Engineer: The target is the preprotein translocase subunit SecB from Bacteroidota: MEQTQVNIAVKKIKDIEFFINEEFELANPPIANIGFELTTNINLNDKSVEMLLTTTFVDPTNGNVLMKIKTSNVFLFLELANFHKPDRNEFDIPDNVLVTFLSLSISHSRALLAKNALGTKFADLYIPIVNPSEILKQLFSKQ

The starting nanobody, numbered sequentially along the chain, is: EVQLVESGGGLVQAGGSLRLSCVASGITSRTLLRAWYRQPPGNERDWVATIGVLNPSYADSVKGRFTVSRDNAKNTLYLQMNSLEPEDTATYYCWDASSDIWGQGTLVTVSS

Predicted starting complex, target first:
Amino acid sequence: MEQTQVNIAVKKIKDIEFFINEEFELANPPIANIGFELTTNINLNDKSVEMLLTTTFVDPTNGNVLMKIKTSNVFLFLELANFHKPDRNEFDIPDNVLVTFLSLSISHSRALLAKNALGTKFADLYIPIVNPSEILKQLFSKQ
Amino acid sequence: EVQLVESGGGLVQAGGSLRLSCVASGITSRTLLRAWYRQPPGNERDWVATIGVLNPSYADSVKGRFTVSRDNAKNTLYLQMNSLEPEDTATYYCWDASSDIWGQGTLVTVSS
């Protein structure tokens, strides 16, 4: 079996926005509806892919936004130029690489959220375990 | 800039059905969180439904009658409203939670 070698690394992890609405109460055990928003930024010169991931927690009984965190996760992808489609000015990054970046971005967001929420009434509200392949499919649906 | 445009409102008799649409344009990101709100005449805006990563959630007053759905390829959010009651009369708004942007609304009037 032939495998294509991919060389990736984590370059930067940063929480860039955190919002919490402490005036709202949380059920016990905590229950929230979760939303993701993803922006990808690709820099061919730096061989980098940035995932800007926003995670929003919504009370499923009244629709109130409880918490929101935006994280920047920058990955190095040494073979990035091999996937550049200059005719379309697009990058055709393999799904397994994108799933890896998304999975790491979700995990980093979970940890940064937990740290930011420490000492608040929402400290026990976590980003749930999700299937990153299914999230990628939903986020990248073709028009 | 993100813009949201609702459509599908109108006059309907009690017991009837309508489907609302909300088309998003100017999207620079990919989102899995949208919501419907409504504002009855002379009243404050009330939450109706939210669709995110997991199962959708609904206000108690609409559970079982309303279904929220989305078509990510068309950047379109839907609200299927069945068994309409006069109390459902309102201007219906879609909301993008990530950008905190609202549409201009579509009026639904349910007659007795």
């Amino acid at each position: 079996m032939e495998q294509t070698q991919v060389n990736i690394a984590v370059k930067k992890i940063k929480d860039i926005e955190f919002f919490i609405n402490e005036e709202f109460e949380l059920a016990n055990p905590p229950i929230a509806n979760i939303g993701f928003e993803l922006t990808t930024n690709i820099n061919l010169n730096d061989k980098s892919v940035e995932m800007l991931l926003t995670t929003t927690f919504v009370d499923p009984t009244n629709g109130n936004v409880l918490m929101k965190i935006k994280t920047s996760n920058v990955f190095l992808f040494l073979e990035l130029a091999n996937f550049h489609k200059p005719d379309r000015n697009e990058f055709d990054i393999p799904d397994n690489v994108l799933v890896t970046f998304l999975s790491l971005s979700i995990s980093h967001s979970r940890a940064l959220l937990a740290k930011n929420a420490l000492g608040t009434k929402f400290a026990d509200l976590y980003i749930p375990i999700v299937n990153p392949s299914e999230i990628l499919k939903q986020l990248f649906s073709k028009q | 800039e993100v813009q949201l445009v609702e459509s599908g409102g109108g006059l309907v008799q009690a017991g009837g059905s309508l489907r609302l649409s909300c088309v998003a344009s100017g999207i620079t990101s990919r989102t899995l969180l949208r919501a419907w709100y409504r504002q009855p005449p002379g009243n404050e805006r009330d939450w109706v439904a939210t669709i995110g990563v997991l199962n959708p959630s609904y206000a108690d007053s609409v559970k079982g009658r309303f279904t929220v759905s989305r078509d990510n390829a068309k950047n379109t959010l839907y609200l299927q409203m069945n068994s309409l009651e006069p109390e459902d009369t309102a201007t219906y708004y879609c909301w993008d939670a990530s950008s905190d942007i609202w549409g201009q609304g579509t009026l639904v009037t349910v007659s007795s």

Analyst: Every structure and binding outcome here comes from prediction, and none from measurement.

Engineer: What happens to the starting template with S29->D, L32->F, L33->I and G52->R?

Analyst: That mutant scores far below the template. It has no reliable pose, so only the old contacts offer clues. In CDR1, S29 hydrogen-bonds to target E37, where an aspartate could be repelled. L32 rests against the target helix at Q138 and L139, and L33 covers target strand residues G35, T56 and V58. G52, in CDR2, grazes target N33 and I34 and may leave little room for arginine. Any of these edits could be responsible.

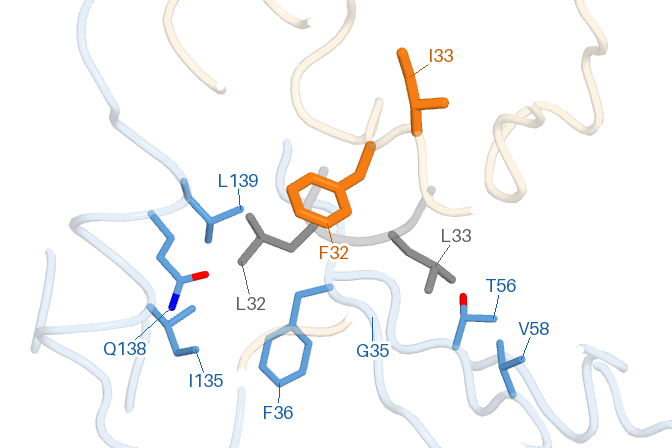
L32->F and L33->I laid onto the template's pose near target G35, F36, V58 and L139, with old side chains gray, new ones orange and target residues blue. In every panel, a dashed line is a polar contact in that particular model; the text follows the consensus of the predictions, so the two can differ.

Engineer: What about S29->T, R30->M, G52->F and P56->F?

Analyst: The calculation strongly disfavors them, and again the placement is too uncertain to read. Binder R30 pairs backbone to backbone with target L38, hydrogen-bonds to the backbone of L139 and lies against L139 and F140. Methionine keeps a long, greasy chain but has no hydrogen-bond donor on it. The mutant also adds rings at CDR2 positions 52 and 56, which only brush the target near N33. I can't separate these effects from that of T29.

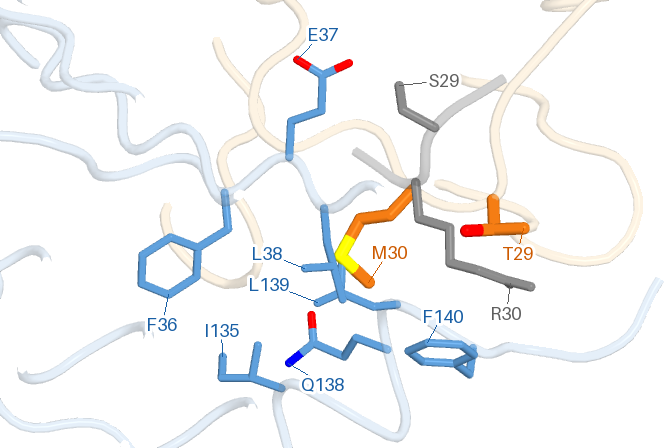
R30->M and S29->T laid onto the template's pose beside target E37, L38, L139 and F140.

Engineer: How do L32->I, V53->I, N55->A and Y58->F fare?

Analyst: Predicted affinity is lower, though the contacts don't show why. Binder I32 and I53 keep their backbone pairing with target F36 and I34, respectively. I32 adds packing against target F36 and I135, while I53 trades target G35 for P128. Binder A55 retains a backbone hydrogen bond to target N33, and F58 skims target P60 just as the tyrosine does. Touching more residues need not mean a better fit.

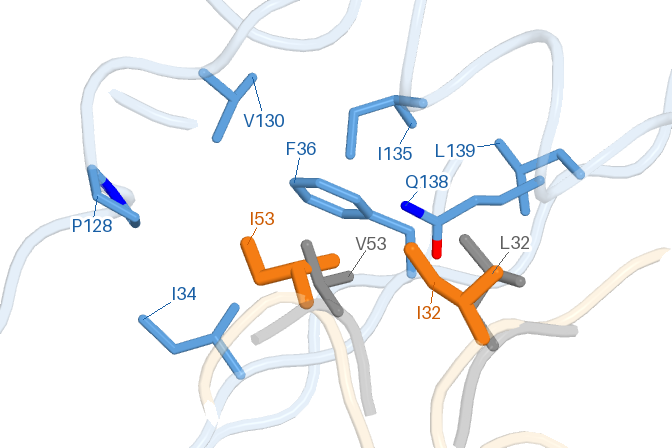
V53->I and L32->I among target I34, F36, P128, I135 and L139.

Engineer: And S29->R, R30->Y, L33->F and P56->Y?

Analyst: This mutant comes out far behind in the prediction, with no dependable pose. It replaces the binder's small hydrogen-bonding partner for target E37, the arginine that reaches target L139, and the leucine lying across the target's strands. Larger or stiffer side chains may crowd that region, but the tyrosine at binder position 56 could contribute too.

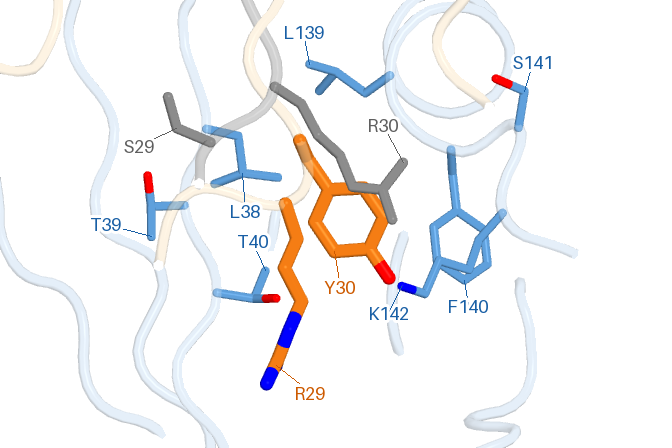
R30->Y and S29->R near target L38, T39, L139 and F140.

Engineer: What does S29->T do alone?

Analyst: It scores above the template. Serine hydrogen-bonds to target E37, whereas threonine leans on E37 and hydrogen-bonds to T39, farther along the same strand. The added methyl group plausibly helps the packing and orients the hydroxyl. Binder W47 loses its contact with target P60, but the balance is favorable, so T29 enters the template. That also suggests the trouble in the earlier mutant containing T29 lies with its other edits.

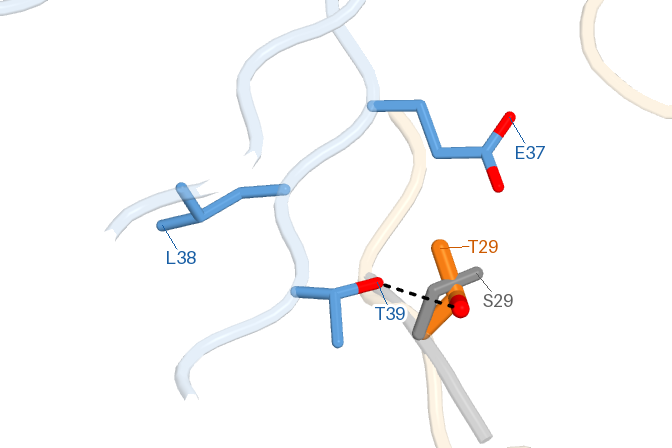
S29->T beside target E37, L38 and T39.

Engineer: What comes of adding T28->N, R34->Y and A97->P?

Analyst: Together they are predicted to be helpful. Binder T28 has no lasting contact, but N28 pairs its backbone with target T40, extending CDR1's run along that strand. In CDR3, P97 makes a backbone hydrogen bond to target K68 that is not steady with the template's alanine. Binder position 34 has no stable target contact before or after.

Elsewhere, binder T31, Y37 and S57 gain hydrogen bonds to target E37, G63 and P60, respectively, while binder N72 loses one to target Q138 and V53 slips off target G35. The longer pairing and a stiffer CDR3 are plausible causes, but neither is isolated. All three edits join the template.

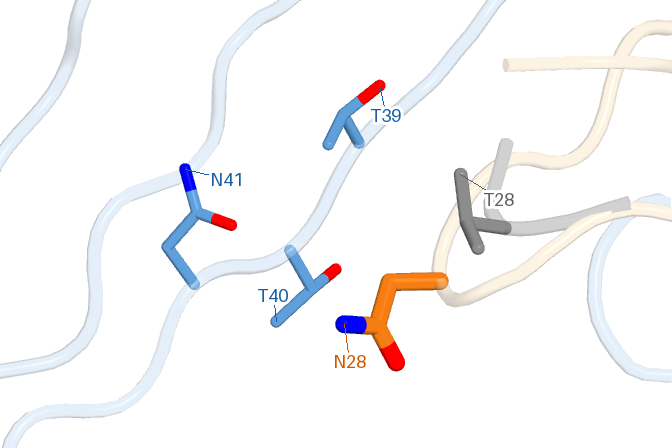
T28->N alongside target T39, T40 and N41.

Engineer: Does N55->D change anything?

Analyst: It is predicted to be harmless, scoring about level with the template. This CDR2 asparagine only brushes target N33, and the aspartate bonds to it through the backbone. Such a bond needs no particular side chain, which may be why the new charge matters little. The template keeps N55.

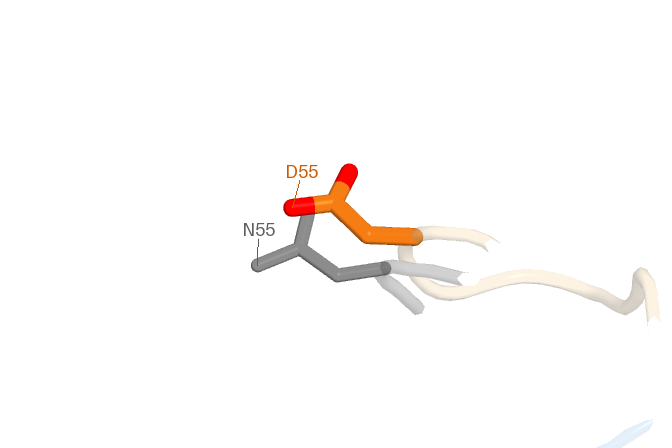
N55->D, with no target residue close enough to be drawn.

Engineer: How about N28->K, T29->I and S99->N?

Analyst: The mutant scores below the template. Binder K28 gives up the pairing with target T40. I29 lacks threonine's hydroxyl, loses target E37 and T39, and merely grazes L139. In CDR3, N99 preserves serine's hydrogen bond to target E37. Binder T31 also loses its bond to E37, and S57 and N72 each shed a contact. The likeliest reading is that this stretch of CDR1 comes away from the target strand, though no single edit can be blamed.

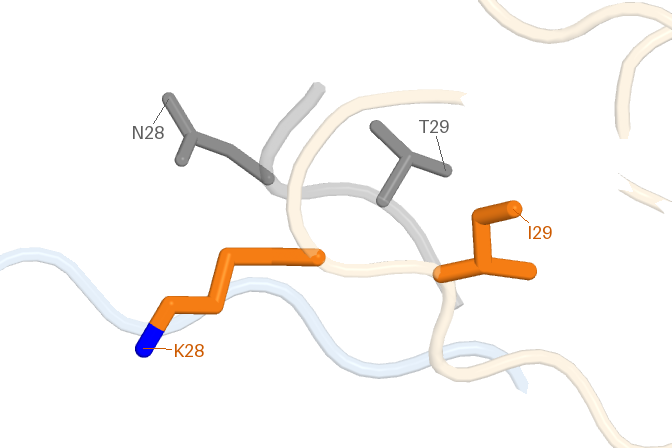
T29->I and N28->K, with the old binder laid onto the new pose and no target residue close enough to be drawn.

Engineer: What is the effect of T31->W?

Analyst: The calculation has no real preference. Like the threonine, the tryptophan touches and hydrogen-bonds to target E37, while binder S57 loses its bond to the backbone of target P60. This CDR1 position seems to have room for a large ring but offers it no new partner. T31 stays.

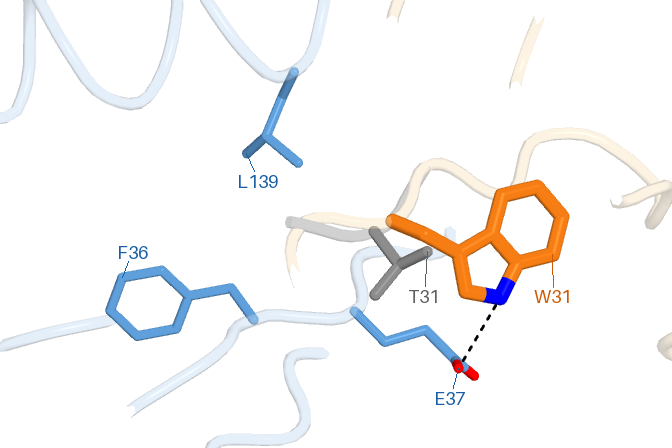
T31->W near target F36, E37 and L139.

Engineer: And T31->N?

Analyst: Predicted affinity is essentially unchanged. Asparagine still rests against target E37 but drops the hydrogen bond, which suggests that bond contributes little. The template stays as it is.

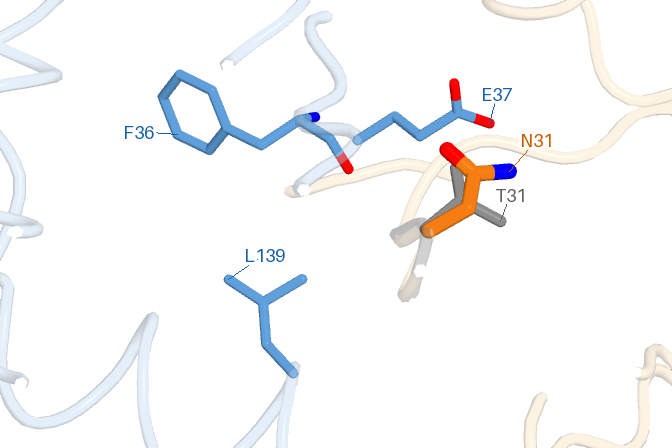
T31->N near target F36, E37 and L139.

Engineer: What happens with N28->L, G52->L, V53->D and S98->H?

Analyst: The combination is predicted to be very harmful. Binder L28 keeps the backbone pairing with target T40, but CDR2 is disturbed. L52 presses on target N33 and I34, while D53 loses valine's pairing with I34 and its packing on I34 and F36, touching target Q138 instead. A carboxylate probably suits that hydrophobic patch poorly.

In CDR3, H98 exchanges serine's hydrogen bond to target T56 for bonds to the backbone of G35 and F36, and packs more widely. Meanwhile binder S57 lets go of target N33, and framework residues R70 and N72 let go of target Q138. Whatever histidine contributes, it does not rescue the set.

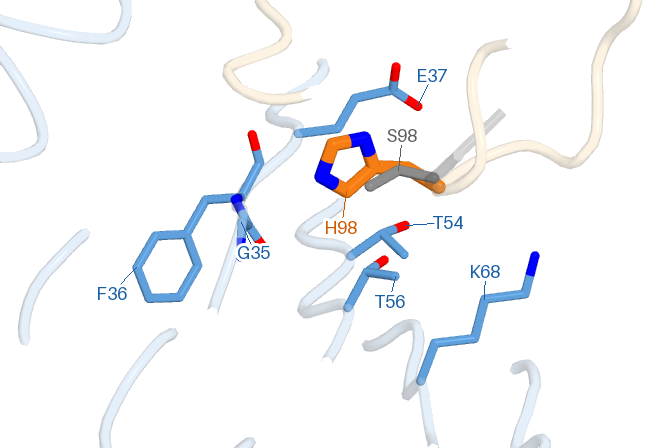
S98->H among target G35, F36, E37, T54, T56 and K68.

Engineer: How do R30->T, T50->V and G52->H compare?

Analyst: They fall far behind in the prediction, and no trustworthy pose emerges. Threonine is probably too short to reproduce the reach of binder R30 to target L139. Binder T50 sits against target V58, and valine keeps its shape but not its hydroxyl. Histidine puts bulk where glycine skims target I34. The three effects are confounded.

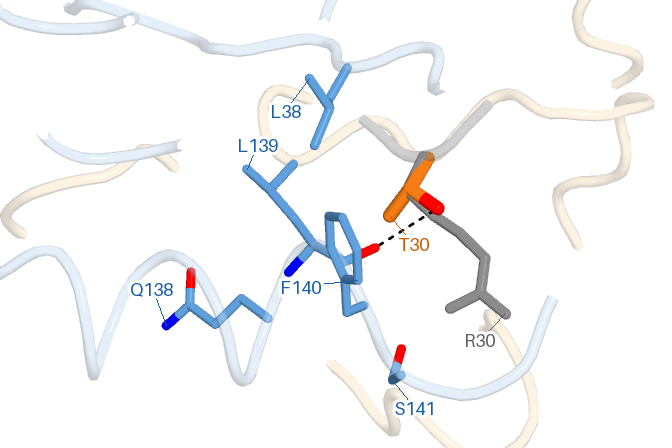
R30->T near target L38, Q138, L139 and F140.

Engineer: What does G52->M do by itself?

Analyst: It is disfavored by the calculation. Methionine gains packing on target N33, but binder S57 loses its hydrogen bond to that residue, and framework Y37 loses its bond to the backbone of target G63. A bond from binder N72 to target Q138 returns without making up the difference. I infer that glycine lets CDR2 sit close to the strand, which fits the poor showing of every mutant with a side chain here. G52 stays.

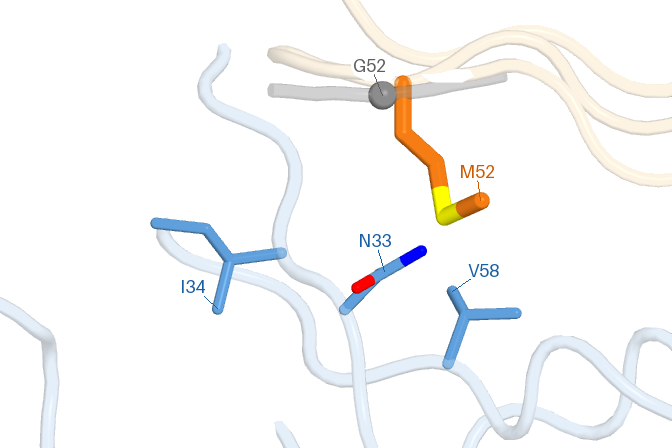
G52->M beside target N33, I34 and V58.

Engineer: What about T31->P, N55->I, D96->N and S99->M?

Analyst: Predicted affinity is much lower. Binder P31 and M99 still touch target E37, but neither hydrogen-bonds to it as the old residues do. N96 removes a negative charge near E37, which should in principle help, and I55 makes a backbone bond to target N33.

Binder R30 and L32 pick up contacts with target S141 and F36, but N28 loses target T40, and T29 loses both E37 and T39. Since asparagine is tolerated at position 31 without the hydrogen bond, proline's backbone constraint is a more plausible way to disturb CDR1. The other edits may share the blame.

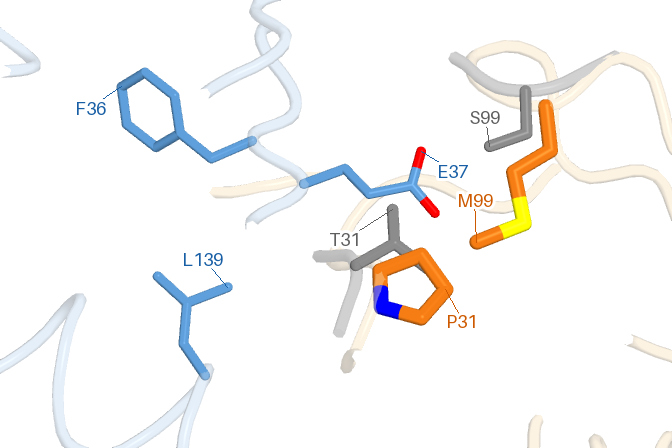
T31->P and S99->M near target F36, E37 and L139.

Engineer: And T31->S, L54->F, N55->D and P56->T?

Analyst: This mutant comes out ahead in the prediction. Binder L54 only skims target A32 to I34, whereas F54 lies against the target loop residues P128 and V130, a nonpolar surface suited to a ring. Binder D55 hydrogen-bonds to target N33, T56 brushes that residue, and S31 stays against target E37 without a hydrogen bond. Binder N28 adds bonds to target T40 and N41. Binder V53 shifts its packing from target I34 to G35, and S57 loses its bond to target P60.

N55->D is neutral alone and position 31 is fairly tolerant, so F54 is an attractive explanation, though an unproven one. All four edits are carried forward.

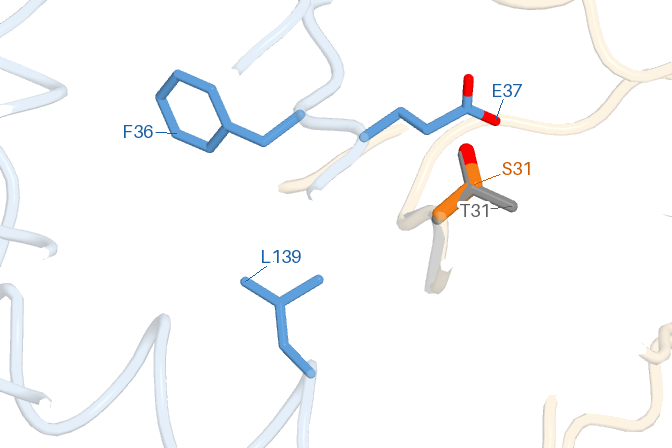
T31->S near target F36, E37 and L139.

Engineer: Which design is best overall?

Analyst: That mutant, which scores far above the start and has a confidently predicted interface. It carries T28->N, S29->T, T31->S, R34->Y, L54->F, N55->D, P56->T and A97->P.

Its sequence is: EVQLVESGGGLVQAGGSLRLSCVASGINTRSLLYAWYRQPPGNERDWVATIGVFDTSYADSVKGRFTVSRDNAKNTLYLQMNSLEPEDTATYYCWDPSSDIWGQGTLVTVSS

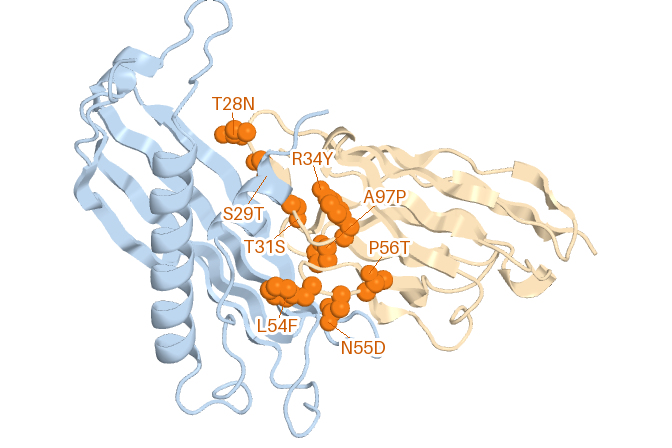
The final complex, with the target pale blue, the binder pale orange and the side chains that differ from the start as orange spheres.

Engineer: So what does this target want from a binder?

Analyst: The predictions favor backbone pairing along its strand from I34 to T40, with binder positions 53, 32, 30 and 28 meeting target I34, F36, L38 and T40. The best-supported side chains are threonine at binder 29, bonding to target T39, and glycine at 52.

The favored design also has asparagine at 28 for target N41, arginine at 30 and leucine at 32 against the target helix, nonpolar L33 and V53 on the strands, and an aromatic ring at 54 on target P128 and V130. Its CDR3 serines, 98 and 99, bond to target T56 and E37, while framework Y37, W47 and R70 hold the target's P60 to G63 loop and Q138. These preferences rest on modelled contacts and grouped edits, so they are less certain.

Binder positions 31 and 55 accept some variety. The calculations argue against bulk at 52 and, more tentatively, against replacing R30, putting a charge at 53 or placing proline at 31. Extra contacts are not favored when they come at the cost of the strand pairing.